A proline in the loop just after a strand, with a tyrosine and a histidine nearby, marked the site on the DUF1883 domain-containing protein where this nanobody was modelled. Every structure and binding outcome described here was computed, not measured.

Target: MSNFIHSREFLSAGDIVIVECDHQCNVRVMDDANFQDYRRGGQHRYYGGFYQRLPARIAIPHDGYWNTTIDLGGGRANIRYNIGYLKNRAA

Starting nanobody: EVQLVESGGGVVQPGGSLRLSCVASRITFPPEMMAWYRQTPGNQRDWLATILLSGETYYADSVKGRFTVSRDNAKNTVYLQMNSLRPEDTALYYCRDLINNYWGQGTLVTVSS

Predicted structure:
Amino acid sequence: MSNFIHSREFLSAGDIVIVECDHQCNVRVMDDANFQDYRRGGQHRYYGGFYQRLPARIAIPHDGYWNTTIDLGGGRANIRYNIGYLKNRAA
Amino acid sequence: EVQLVESGGGVVQPGGSLRLSCVASRITFPPEMMAWYRQTPGNQRDWLATILLSGETYYADSVKGRFTVSRDNAKNTVYLQMNSLRPEDTALYYCRDLINNYWGQGTLVTVSS
Repeated sequence: MSNFIHSREFLSAGDIVIVECDHQCNVRVMDDANFQDYRRGGQHRYYGGFYQRLPARIAIPHDGYWNTTIDLGGGRANIRYNIGYLKNRAA
Repeated sequence: EVQLVESGGGVVQPGGSLRLSCVASRITFPPEMMAWYRQTPGNQRDWLATILLSGETYYADSVKGRFTVSRDNAKNTVYLQMNSLRPEDTALYYCRDLINNYWGQGTLVTVSS
């Protein structure tokens, strides 16, 4: 049983995903193809990892739709969190 | 404090090639995510290509197949090989450290007959 928080957003190269969470958690930022693999329990590529300290700040390498996930390794789904984006850094 | 310096810009005929360089100095680690942008007067800077420290690369659709980004981590240098140049590629070209948001001063590329 996999339980995760998910947000999908169009982001540009150099944007930052900012994740706040009241627990240690896994934060992953993935393109659509890798997100599909993640959902299936398969091998996938992502940016981020396990964060003992929050907020996590994850830079976006290229334009596209990006999927941010938060999970506790199958643990609780009722965490306090925020997924935000720092955009327009290219000006 | 990181410093980025672009070079290699110039005037070239349509169909020609140029190779741009971006040297990073005053660093303790090679920059993880480096990118190329270009800007025409009155417009925003357009993202062109990104290269990761791993060598993984990404390209904007407008330059895919014509431009190649590469890096030499021993020299802290990122390159942009531009082939099959068109007048529309005329612009000021910048390199950028995506994570730390440092920009170079830019190098001018003019494609004209």

Residues are numbered sequentially along each chain, not by an antibody scheme. All mutations were in the binder.

## Variant 1

T50->D, L52->A and R96->N were made together. In CDR2, T50 had packed on target P61 and hydrogen-bonded to its backbone, and L52 had rested on target Y47. In CDR3, R96 had sat near the like-charged target R89. The variant was predicted to bind far worse than the start and had no reliable pose. Lost CDR2 packing may have outweighed any relief of repulsion.

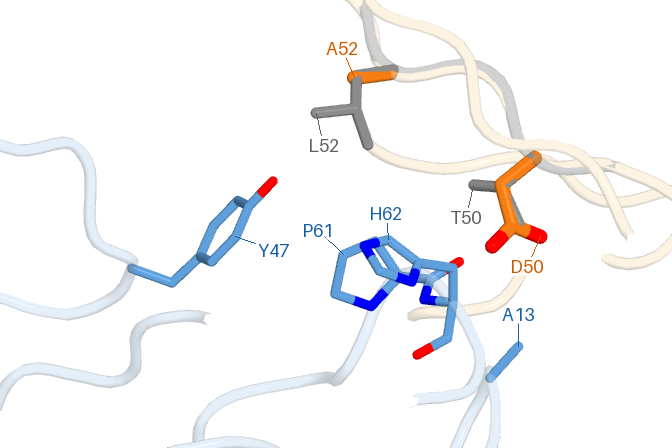
T50->D and L52->A overlaid on the earlier pose near target Y47 and P61, with old side chains gray, new ones orange and target residues blue. Only one of the repeated predictions is pictured each time, with dashes for its possible hydrogen bonds; the text counts only contacts that most of the models share.

## Variant 2

L52->D, Y58->H and I99->L came next. L52 had packed on target Y47, while Y58 (CDR2) had hydrogen-bonded to it and lain against target P61 and H62. I99 (CDR3) had only grazed target A59 and R89. Predicted affinity rose, making this the best design so far. D52 hydrogen-bonded to Y47 and packed on it, H58 kept only the packing, and L99 settled against target R57 and A59. The gains at 52 and 99 could each have helped.

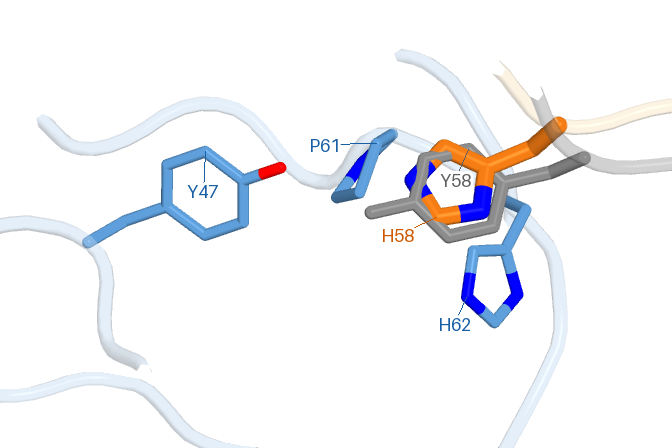
Y58->H beside target Y47, P61 and H62.

## Variant 3

P31->L in CDR1 accompanied two reversions, D52->L and L99->I. P31 had made no lasting contact, D52 had bonded to target Y47, and L99 had covered target R57 and A59. The modelled interaction got weaker. L31 stayed off the target, L52 only brushed it, and I99 traded side-chain packing for a backbone hydrogen bond to target R89. Binder E56 gained a bond to Y47, but binder M33 lost contact with it. Looser packing was a plausible cause.

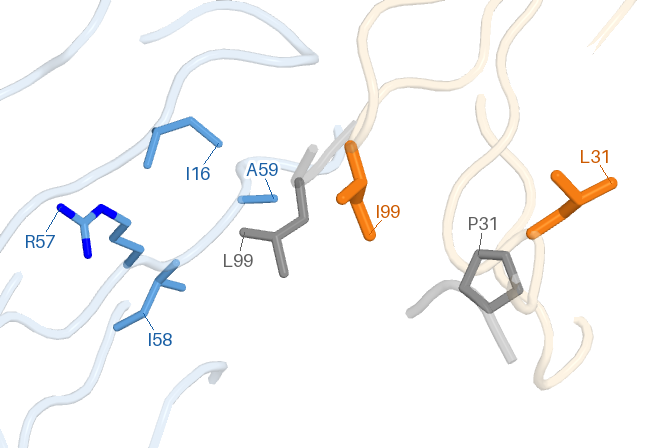
L99->I and P31->L, with target R57 and A59.

## Variant 4

T50->W replaced the threonine that packed on target P61 and bonded to its backbone. Predicted affinity fell sharply, and no dependable pose emerged. The indole was probably too bulky for a place suited to a small hydroxyl-bearing side chain.

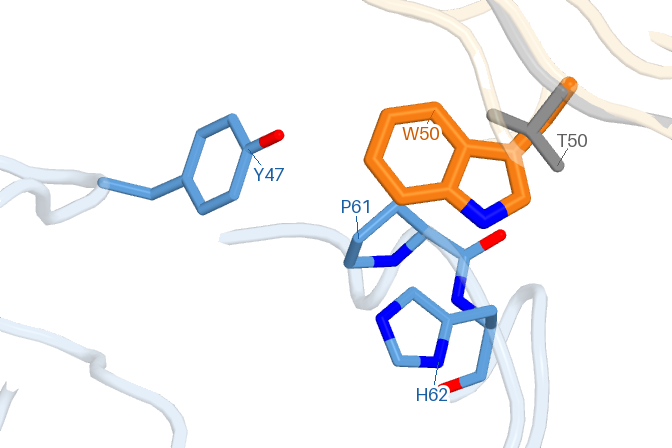
T50->W overlaid on the earlier pose near target Y47, P61 and H62.

## Variant 5

E56->H changed a CDR2 residue that had formed a salt bridge with target R45. This variant was predicted to bind better and became the best design so far. H56 packed on R45. A ring can lie against arginine, which may have been worth more here than the charge pair.

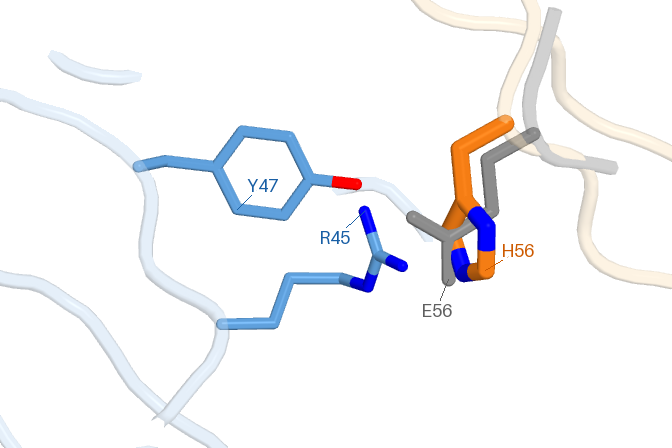
E56->H beside target R45 and Y47.

## Variant 6

F29->Y and P30->N in CDR1 were combined with H58->Y. Neither CDR1 residue had held a contact, while H58, by then hydrogen-bonded to target Y47, had packed on target P61 and H62. The modelled interaction got stronger, and all three mutations were carried forward. Y58 made the same contacts as H58, and Y29 and N30 stayed off the target. Binder Y37 and R45 lost contact with target A90, as did binder N101 with target N88. These contacts did not explain the gain.

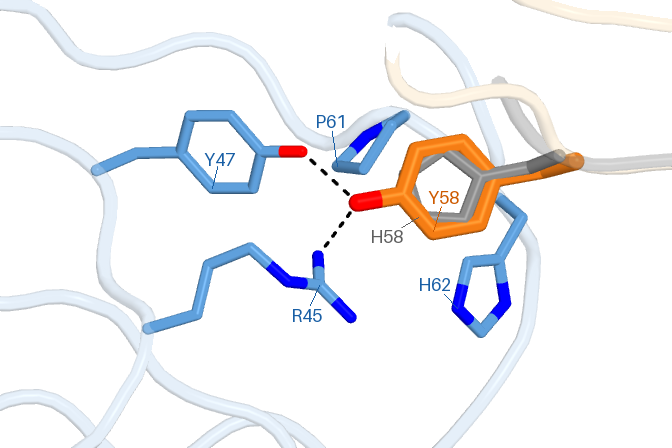
H58->Y among target Y47, P61 and H62.

## Variant 7

M33->L, L98->V and L99->Q altered three nonpolar contacts. M33 (CDR1) had spanned target Y47, A59 and P61, L98 (CDR3) had lain on target G14, and L99 on target R57 and A59. The variant was predicted to bind much worse and could not be placed reliably. Shorter or more polar side chains may have covered this surface poorly.

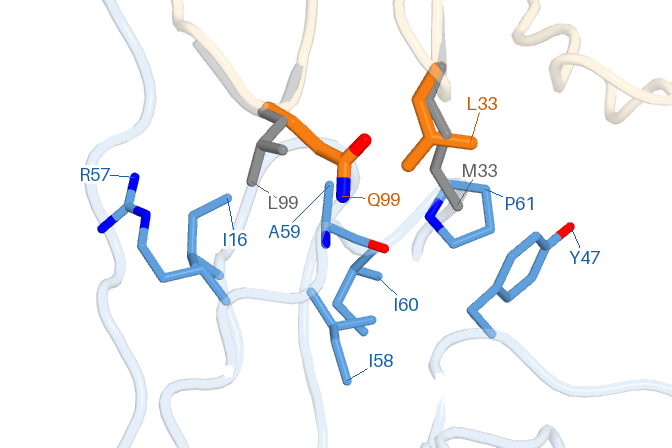
L99->Q and M33->L overlaid on the earlier pose near target Y47, R57, A59 and P61.

## Variant 8

N101->H changed a CDR3 residue with no persistent target contact. Predicted affinity fell steeply. H101 packed on and hydrogen-bonded to target N88, and binder Q44 reached target A91. The added contacts left the loss unexplained.

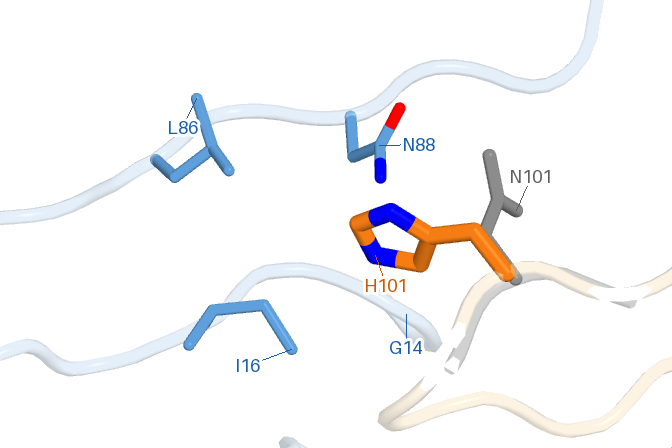
N101->H near target L86 and N88.

## Variant 9

N30->P, D52->F and T57->K were tested together. Of the old residues, only D52 had consistently engaged the target, bonding to and packing on Y47. The modelled interaction got far weaker, with no credible pose. Phenylalanine's bulk and lack of a hydrogen-bonding group may have been responsible, although the other mutations could have contributed.

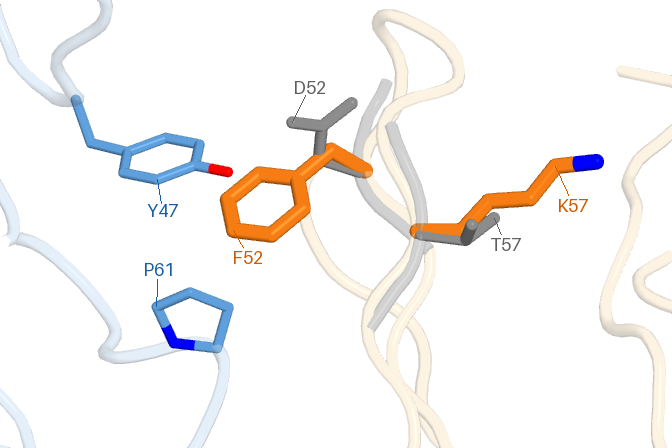
D52->F and T57->K overlaid on the earlier pose near target Y47 and P61.

## Variant 10

Y58->F removed the hydroxyl from the residue bonded to target Y47, alongside R96->N and L98->F. R96 had only skimmed target A13, G14, R89 and A90, and L98 had packed on G14. Predicted affinity fell greatly, and the pose was uncertain. The missing hydrogen bond or crowding at G14 were possible causes.

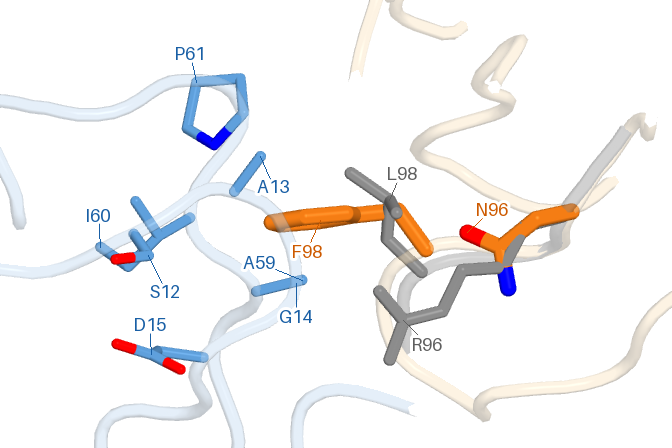
L98->F and R96->N overlaid on the earlier pose near target A13, G14 and P61.

## Variant 11

T50->L, Y58->E and L99->Y replaced two residues that packed on target P61 and a third that covered target R57 and A59. The combination was predicted to bind far worse and yielded no trustworthy pose. It removed a hydroxyl at 50 and a ring at 58 while adding bulk at 99, any of which could have spoiled the fit.

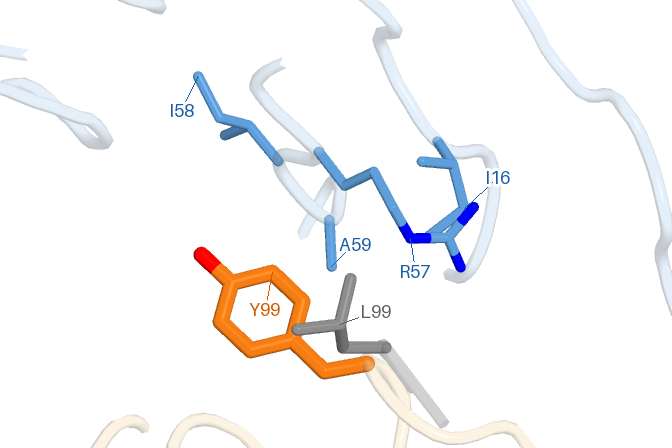
L99->Y overlaid on the earlier pose near target R57 and A59.

## Variant 12

T50->W was tried again on the updated design, where T50 still packed on and bonded to target P61. The modelled interaction became much weaker, again without a reliable pose, consistent with limited room beside the proline.

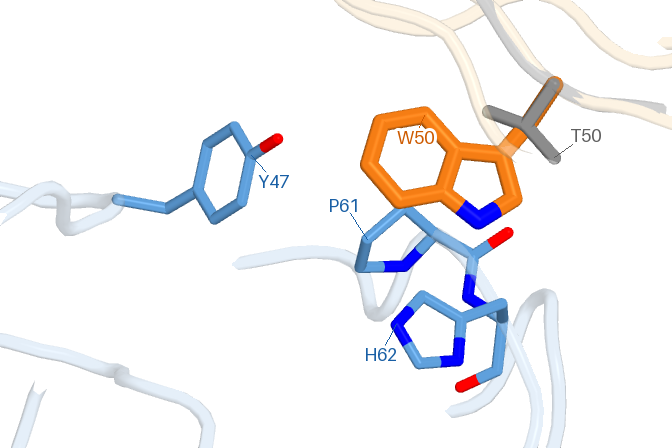
T50->W overlaid on the earlier pose beside target P61 and H62.

## Variant 13

R96->Q, L98->I and L99->M all lay in CDR3. R96 had made only glancing contacts, L98 had rested on target G14, and L99 on target R57 and A59. A large fall in affinity was predicted. Q96 and binder Y37 hydrogen-bonded to target N88, I98 packed on target I16, and M99 merely grazed target I18, R57 and L86. The binder appeared to have shifted to a less favorable position.

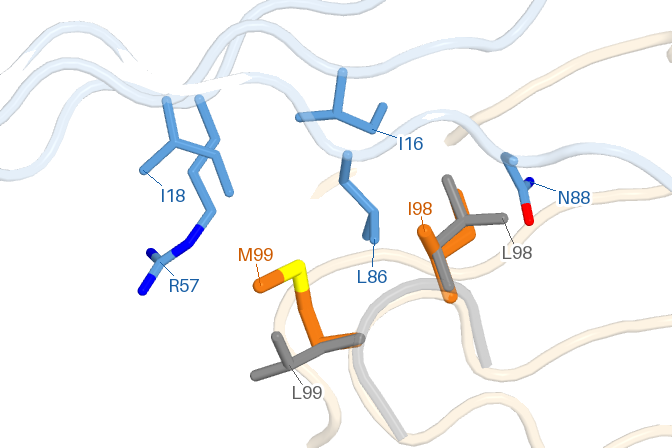
L98->I and L99->M near target I16, I18, R57 and N88, with the earlier binder overlaid on the new pose.

## Variant 14

L99->S shortened the side chain lying on target R57 and A59. The variant was predicted to bind much worse. S99 scarcely reached A59, and binder D52 stopped packing on target Y47. Serine was probably too small and polar to cover the strand.

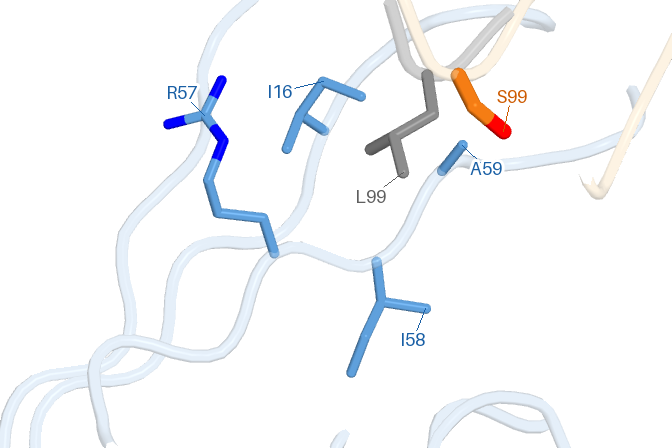
L99->S beside target R57 and A59.

## Variant 15

Y58->L replaced the tyrosine that bonded to target Y47 and packed on target P61 and H62. Predicted affinity fell sharply, and no convincing pose was found. Leucine lacks the flat ring and hydrogen-bonding group shared by tyrosine and histidine, which likely accounted for the loss.

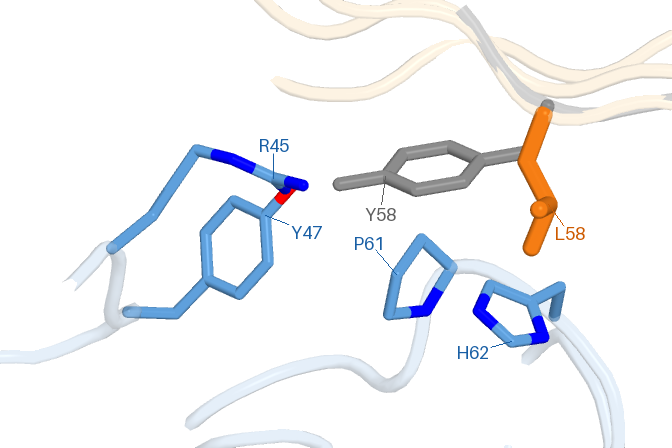
Y58->L overlaid on the earlier pose near target Y47, P61 and H62.

## Variant 16

L99->I exchanged the leucine on target R57 and A59 for its isomer. The modelled interaction got weaker. I99 kept A59 but lost R57, while its backbone bonded to target R89 and binder Y37 bonded to the backbone of target A13. Branching nearer the backbone apparently covered the strand less well.

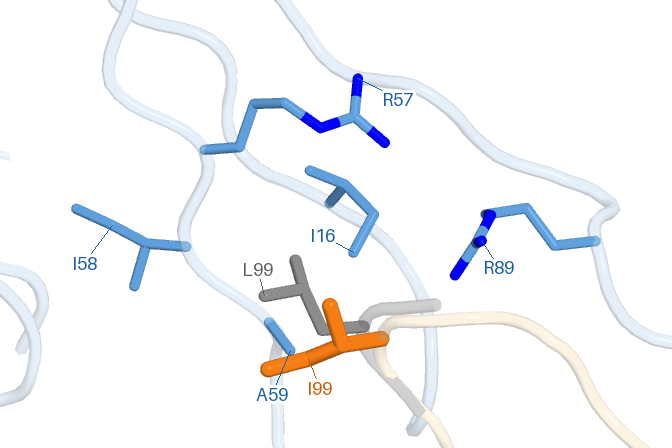
L99->I near target R57, A59 and R89.

## The resulting design and the site's preferences

Variant 6 was the best overall. It differed from the start by F29->Y, P30->N, L52->D, E56->H and I99->L, had a confidently modelled interface, and was predicted to bind far better.

Final nanobody: EVQLVESGGGVVQPGGSLRLSCVASRITYNPEMMAWYRQTPGNQRDWLATIDLSGHTYYADSVKGRFTVSRDNAKNTVYLQMNSLRPEDTALYYCRDLLNNYWGQGTLVTVSS

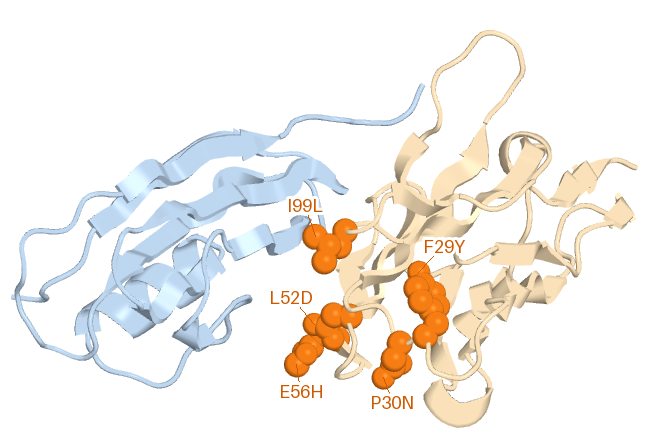
The whole final complex, with the target pale blue, the binder pale orange and side chains that differ from the start as orange spheres.

The predictions favored close packing around target P61 and hydrogen bonds to target Y47. On the binder, that meant a small threonine at 50, bonded to the P61 backbone, and a hydrogen-bonding ring at 58, with tyrosine in the best design. Histidine was preferred to glutamate at 56, against target R45, and leucine to isoleucine or serine at 99, over target R57 and A59.

Binder D52 on target Y47, M33 across Y47, A59 and P61, and L98 on target G14 also carried the interface, although none was tested alone. Framework W47, on target A13 and H62, and W103, on target A90, were never varied.

The predictions argued against a bulky residue at binder position 50, an aliphatic one at 58, a small polar one at 99 and histidine at 101. New hydrogen bonds to target N88 appeared only in variants predicted to bind much worse.